Target, a DUF1643 domain-containing protein: MSAVLSECGLYRYRLERSVNLGRPFEPRSVAFIGVNPSTADAVSDDPTIRKMVGFARQWGYSRILVGNLFAYRAADVRELRRVYLDPFGAGTLFETESVYLLDILQEAELLVPCWGDRKKLPRVLRERVIDVLSMLRQQLKPVCHLGLTAGGDPKHPLYLPYSTELQLWE

Starting nanobody, numbered sequentially along the chain: QVQLVESGGGLVQAGDSLRLSCAASGRTSSIVRMGWFRQAPGKERERVASIVFVITHPDYADSVKGRFTISRDNAKRTLYLQMNTLKPEDTAVYYCAAEDADGNYYWGQGTQVTVSS

The predicted pose of the binder on its target:
Amino acid sequence: MSAVLSECGLYRYRLERSVNLGRPFEPRSVAFIGVNPSTADAVSDDPTIRKMVGFARQWGYSRILVGNLFAYRAADVRELRRVYLDPFGAGTLFETESVYLLDILQEAELLVPCWGDRKKLPRVLRERVIDVLSMLRQQLKPVCHLGLTAGGDPKHPLYLPYSTELQLWE
Amino acid sequence: QVQLVESGGGLVQAGDSLRLSCAASGRTSSIVRMGWFRQAPGKERERVASIVFVITHPDYADSVKGRFTISRDNAKRTLYLQMNTLKPEDTAVYYCAAEDADGNYYWGQGTQVTVSS
Repeated sequence: MSAVLSECGLYRYRLERSVNLGRPFEPRSVAFIGVNPSTADAVSDDPTIRKMVGFARQWGYSRILVGNLFAYRAADVRELRRVYLDPFGAGTLFETESVYLLDILQEAELLVPCWGDRKKLPRVLRERVIDVLSMLRQQLKPVCHLGLTAGGDPKHPLYLPYSTELQLWE
Repeated sequence: QVQLVESGGGLVQAGDSLRLSCAASGRTSSIVRMGWFRQAPGKERERVASIVFVITHPDYADSVKGRFTISRDNAKRTLYLQMNTLKPEDTAVYYCAAEDADGNYYWGQGTQVTVSS
């Protein structure tokens, strides 16, 4: 169990959770890509992380890796505007976040985007979705979702029942 | 509980093919992974091939890639291992294994595969 945070603690670039410790099978990892982190850290989980662990257990994965469109920790996505529209820092933020996200995408065997409806983001930040979709397309591995919103975005897992089926995205 | 029964082992010549079957019975609806393992005399048991059930994406040990194919028949609840271009190094007892959603593991009795040169 671990998390990678910035020195200031305001950004979470990566979160890991073990789903089981079992042998004899090889470890298999699933990556979830959300919108931005909330309260979970190296030792505590929020309801979304607990849900992701539950889905991964049902699917037979031994570990989850969690990345996000944005690494800034906030309960309210409106705070992202203030952070990522700052002209003196935004470009550097996306460079660092993309390095960590790409490592997650390369490490996991299954990729599950789940950032929800992009219309909840400030319009100028919606371009990040296009960037991350491009990163996903570059991976030679399965990309799946737990259903699509009316706008074609992968649904967030929090309020989905565990009976929700995983679907291949293509 | 889940019961696994392997079949299809035997004595063959190098270059031949064999197909192993693993019939699963009992509470099979909770199975999330299945795979084939093998153990040669004096060696540790090793993974040969596995499948995660939620998506059909097999995984193979490097030593068998391109020669072995894992597959399943959901209607018959049967896992298969097609072994082509067999080598003496493939000689081992082959075991079927399954994992359920609670993290329990089940093993078959094993079936002997012997490949002579």

Nothing was measured, and all structures and outcomes here are computed predictions.

## Variant 1

With R33Y and I55V, the binder was predicted to bind much less tightly. No reliable pose emerged. In CDR1, R33 had packed against target F25 and G60 and hydrogen-bonded to the backbone of E26 and G60. In CDR2, I55 had rested on target L110 and P142. Tyrosine may have fitted poorly, or valine fallen short.

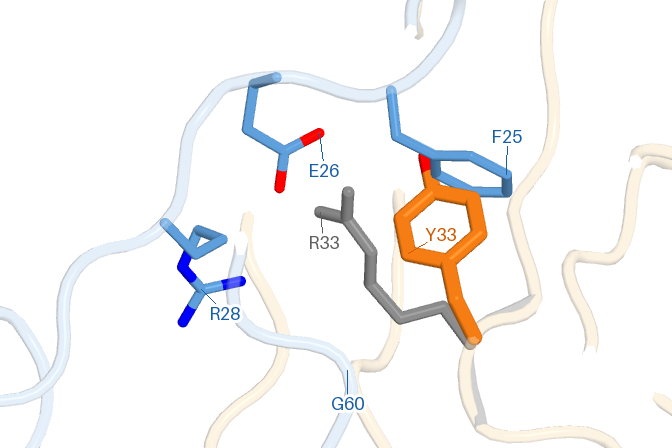
R33Y overlaid on the earlier pose near target F25, E26 and G60, with the old side chain gray, the new one orange and target residues blue. Here and below, any dashes link polar atoms that lie close in one sampled model; a bond that most other predictions lack is treated as absent in the text.

## Variant 2

Taken together, G35Y and E99D appeared to disfavor binding strongly, leaving the modelled pose uncertain. Binder G35 had grazed target F25, where a tyrosine might crowd the interface. E99, in CDR3, had packed on F25 and hydrogen-bonded to target N20, a reach the shorter aspartate might lack.

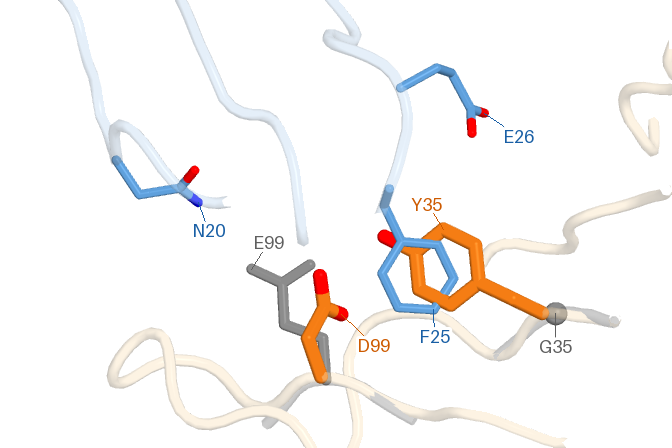
G35Y and E99D overlaid near target N20 and F25.

## Variant 3

Carrying E99D and Y105D, the binder was expected to attach far less firmly. It found no dependable placement. The aromatic ring of Y105, in CDR3, had covered target loop residues R23, P24 and F25, so shortening both side chains probably stripped too much packing from that loop.

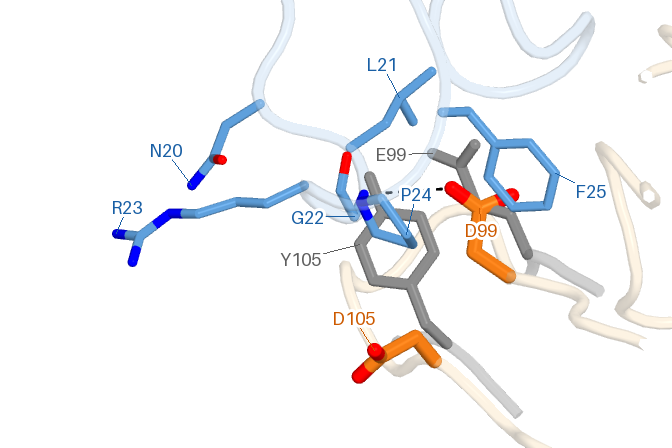
E99D and Y105D beside target N20, R23, P24 and F25.

## Variant 4

The V54K, I55N and A98S variant was predicted to bind far more weakly than the working design, still the starting nanobody. Its pose was unresolved. Binder V54 had packed on target W59 and L166, and I55 on L110 and P142, a nonpolar surface that would plausibly resist lysine and asparagine. Binder A98 had only brushed target F25.

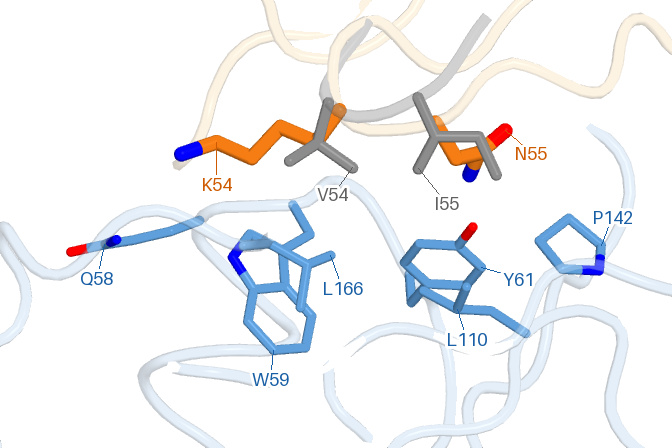
V54K and I55N overlaid near target W59, L110, P142 and L166.

## Variant 5

With F53L, H57Q and G103D, the binder was predicted to bind more tightly. In CDR3, where glycine had made no lasting contact, D103 packed against and hydrogen-bonded to target N20 and formed a salt bridge with target R57 on a helix. That pairing was a plausible source of the gain, though it was not isolated.

Binder position 53 made no persistent contact with either side chain, and Q57 only skimmed target R28 and P142, where histidine had packed on P142. Binder R33 now lay near the like-charged target R28. All three replacements entered the working design.

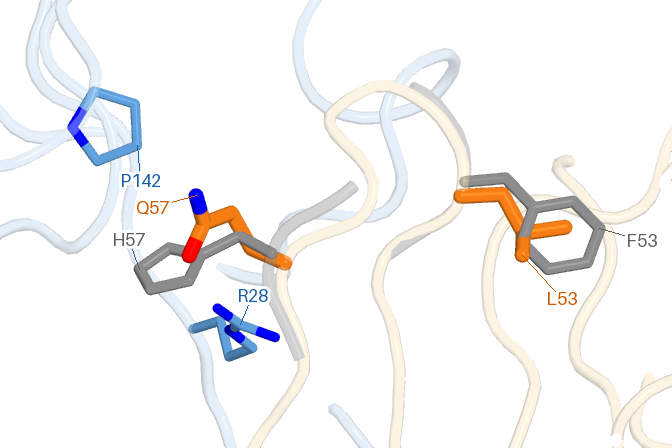
F53L and H57Q with target R28 and P142.

## Variant 6

In combination, S50W and D59W appeared highly unfavorable to binding, and the prediction settled on no clear pose. The small CDR2 residue S50 had sat against target F25, while binder D59 had lightly touched target R28. Two tryptophans may have been too bulky here.

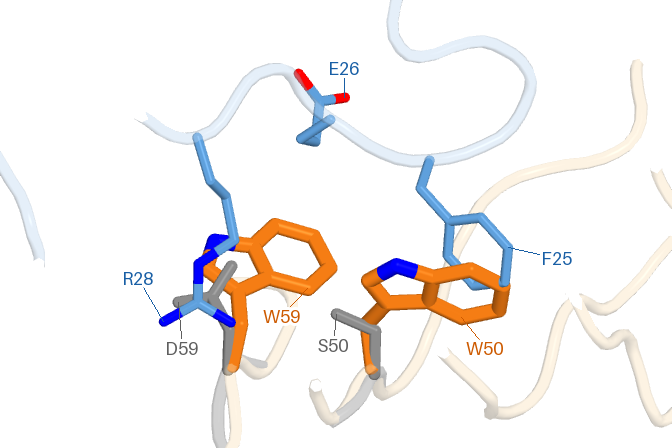
S50W and D59W overlaid near target F25 and R28.

## Variant 7

Carrying R33S and Q57E, the binder was expected to hold much less firmly. Its placement was unreliable. Serine removed the repulsion between binder R33 and target R28, but probably also gave up packing on target F25, R28 and G60. Binder Q57 had made only slight contacts, and the effect of charging it could not be separated.

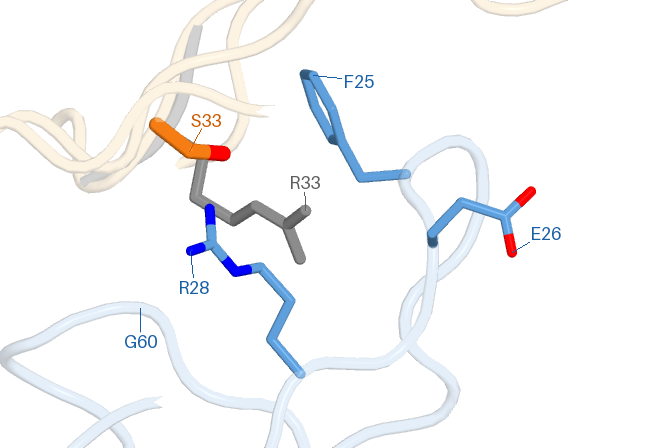
R33S overlaid near target F25, R28 and G60.

## Variant 8

The I55S and Q57D variant was modelled as binding far less strongly than the working design, with no trustworthy pose. Serine would cover little of target L110 and P142, where binder I55 had packed. Any attraction between the new aspartate and target R28 was apparently insufficient.

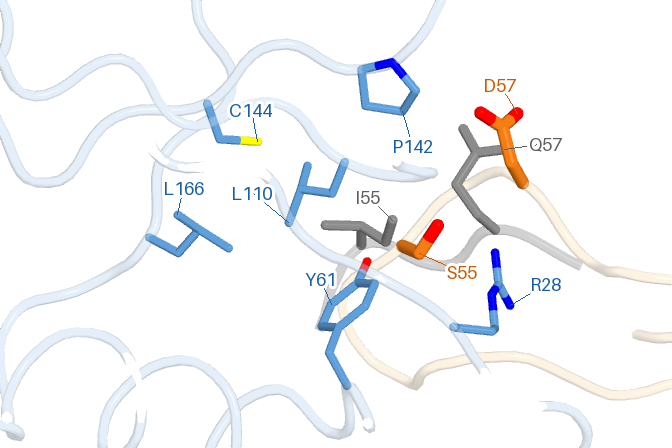
I55S and Q57D overlaid near target R28, L110 and P142.

## Variant 9

With V32Y and Y105V, predicted binding was much weaker. The complex could not be placed with confidence. In CDR1, V32 had fitted against target G60, perhaps too closely to admit a ring. Valine at binder 105 could not offer tyrosine's hydrogen bond to the target R23 backbone, and would likely cover less of P24 and F25.

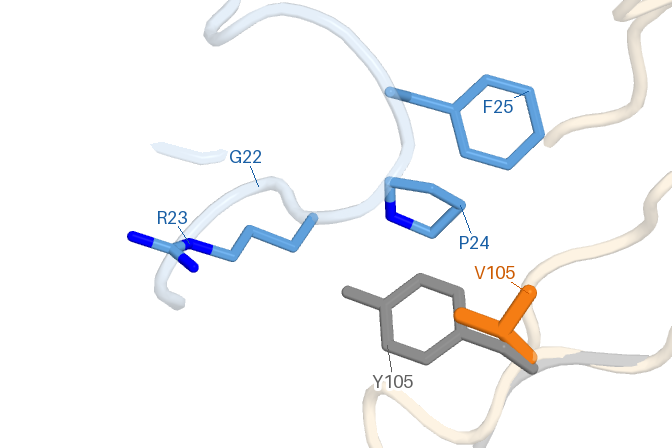
Y105V overlaid near target R23, P24 and F25.

## Variant 10

Together, R33I and A101P were predicted to favor binding. Binder I33 kept the packing on target F25 and R28 without arginine's repulsion, though it lost the G60 contact and the E26 backbone hydrogen bond. In CDR3, where alanine had grazed target R57, P101 packed against it and made a backbone hydrogen bond to target N20. Proline may also have stiffened the loop.

Binder E99 gained packing on target G22 and R23 and a salt bridge with R28. Binder E99 and D103 lost their hydrogen bonds to N20, and framework R47 no longer packed on target E26. Both replacements were carried forward.

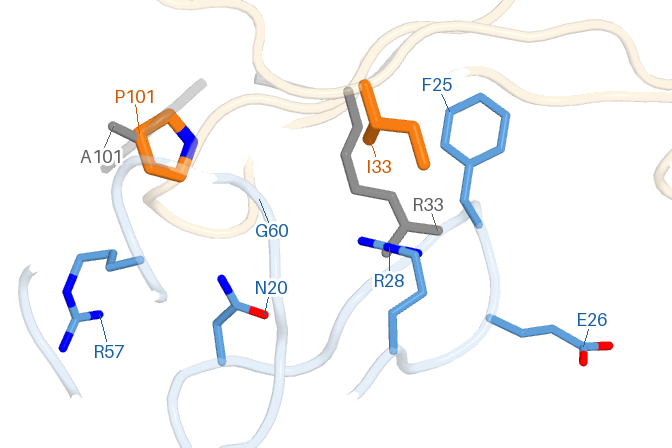
R33I and A101P with target N20, F25, R28 and R57.

## Variant 11

Carrying A98Y and Y105L, the binder was expected to attach far less firmly, and no convincing pose was found. Binder A98 had just reached target P24 and F25, so tyrosine may have lacked room. Leucine replaced the ring that had lain on target R23 and P24, with an effect that could not be separated.

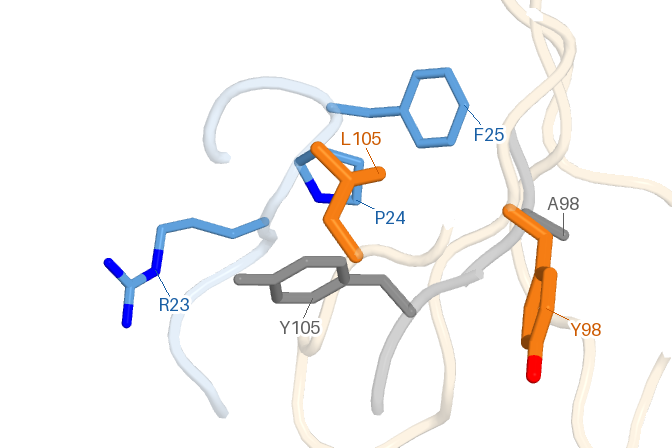
A98Y and Y105L overlaid near target R23, P24 and F25.

## Variant 12

The V32T and Y105D variant was predicted to bind more strongly than the working design. Binder T32, similar in shape to valine, kept the packing on target W59 and G60. D105 still touched target P24 but no longer R23. These contacts did not explain the gain. Both replacements were kept, showing that Y105D, part of the loss in variant 3, was acceptable in this setting.

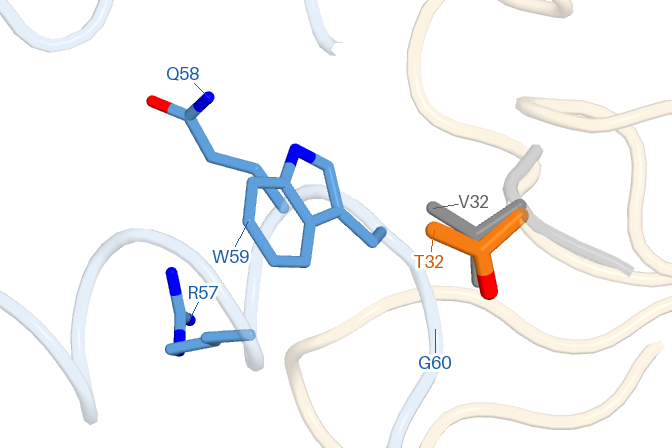
V32T beside target W59 and G60.

## Variant 13

With D103R and D105L, the modelled binder bound much less tightly. R103 still packed on target N20 but lost the packing and backbone hydrogen bond that aspartate had made with target L21. Binder P101 lost its hydrogen bond to N20, and E99 and Q57 lost packing on target G22 and P142, respectively.

Binder L105 added target F25, I55 regained L110, and R47 formed a salt bridge with E26. These gains seemed not to offset the weakened grip around target N20.

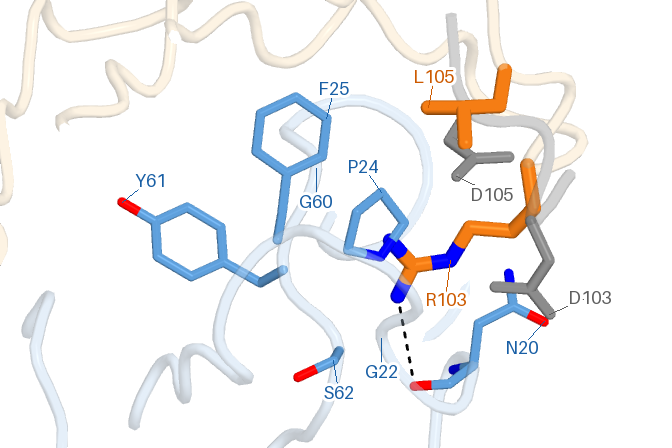
D103R and D105L with target N20, P24 and F25.

## Variant 14

As a pair, A97M and D103Q appeared to disfavor binding heavily, leaving the predicted pose in doubt. Binder A97 had packed directly on target F25, where methionine might not fit. Glutamine, longer than aspartate and uncharged, may have disturbed the contacts with target N20 and L21.

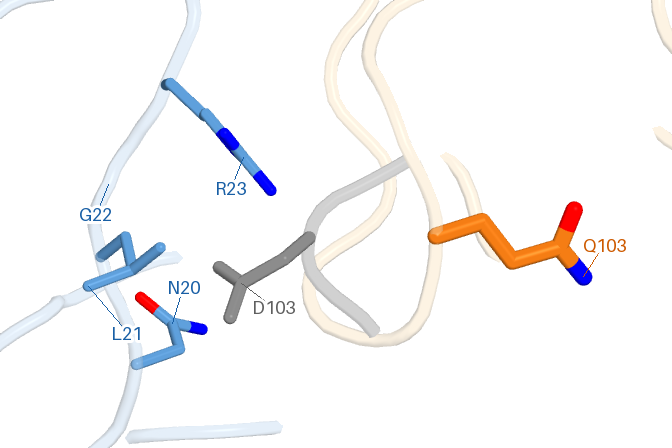
D103Q overlaid near target N20 and L21.

## Variant 15

Carrying I55G and A98G, the binder was expected to attach much less firmly. No well-defined pose resulted. Glycine removed the side chains that had packed on target P142 and brushed P24 and F25, and may have made both CDRs more flexible.

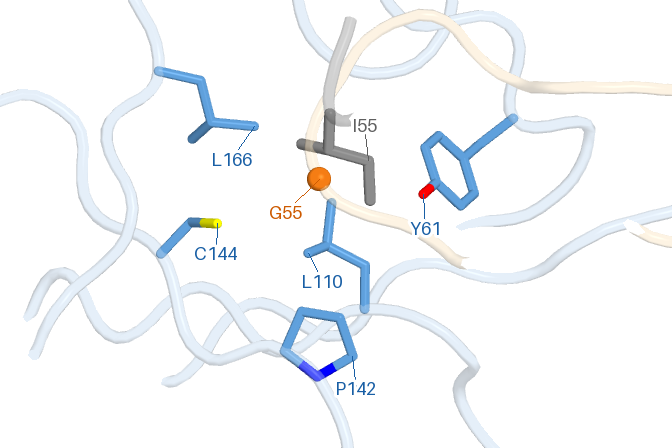
I55G near target L110 and P142.

## Variant 16

The S50I and D103S variant was predicted to bind far more weakly than the working design. Despite its greater size, binder I50 only skimmed target F25, on which serine had packed. S103 hydrogen-bonded to target N20 but lost L21. Binder R47 lost its packing on F25, and E99 on target G22 and R23, suggesting a looser fit along the loop.

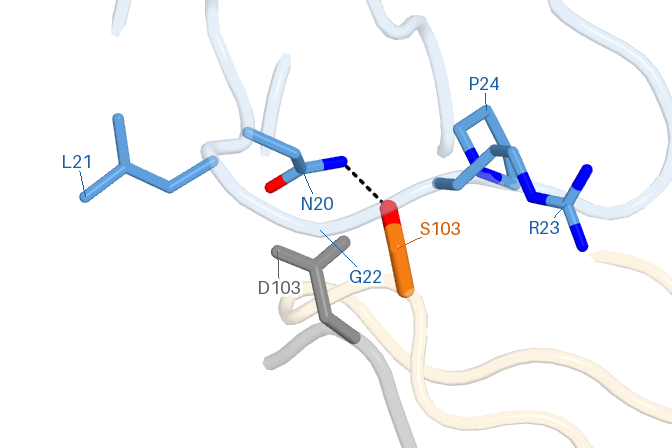
D103S beside target N20 and L21.

## Variant 17

With I33V, E99D and P101Y, the binder was predicted to bind less tightly. Binder V33 retained target F25 and added R28, but D99 reached only P24 and F25, giving up G22 and R23. Y101 still packed on target R57 but lacked proline's backbone hydrogen bond to N20, and binder D102 lost its salt bridge with R57. Binder R47 also left F25. The decline plausibly came from the thinner CDR3 contacts.

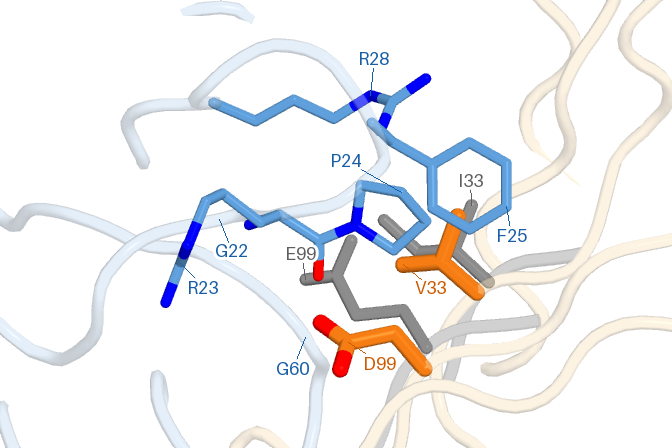
I33V and E99D with target G22, R23, P24, F25 and R28.

## What the predictions favor

Variant 12 was the best design, combining V32T, R33I, F53L, H57Q, A101P, G103D and Y105D. It had a confidently modelled interface and was predicted to bind far better than the starting nanobody.

Final sequence: QVQLVESGGGLVQAGDSLRLSCAASGRTSSITIMGWFRQAPGKERERVASIVLVITQPDYADSVKGRFTISRDNAKRTLYLQMNTLKPEDTAVYYCAAEDPDDNDYWGQGTQVTVSS

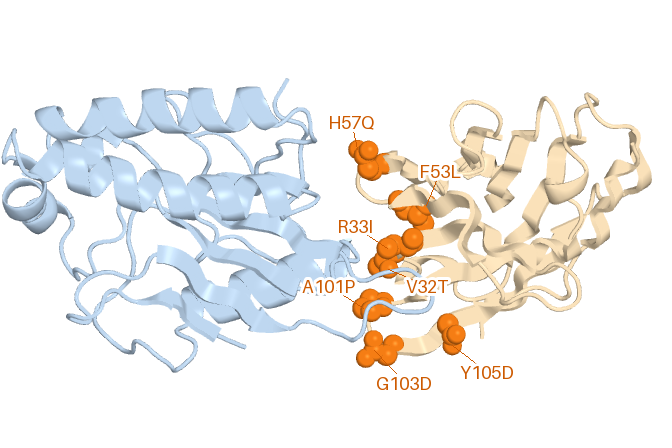
The final complex, with the target pale blue, the binder pale orange and side chains differing from the start as orange spheres.

Since replacements always came in groups, preferences at single positions remained inferences. The predictions favored enclosing target P24 and F25 with binder I33, F37, R47, S50, A97, E99, D105 and W107, keeping positions 35, 50, 97 and 98 small and a branched nonpolar side chain at 33.

In CDR3, they favored glutamate's reach at 99 along target G22 to F25, proline at 101 against target N20 and R57, and aspartates at 102 and 103 for target R57 and the N20–L21 stretch, respectively. Position 105 did not need a ring. Compact T32 suited target W59 and G60, while nonpolar V52, V54 and I55 covered target Y61, W59, L166 and P142.

The changes to avoid, by these predictions, were added bulk around target F25, shortening binder E99, replacing D103, and making I55 smaller or polar.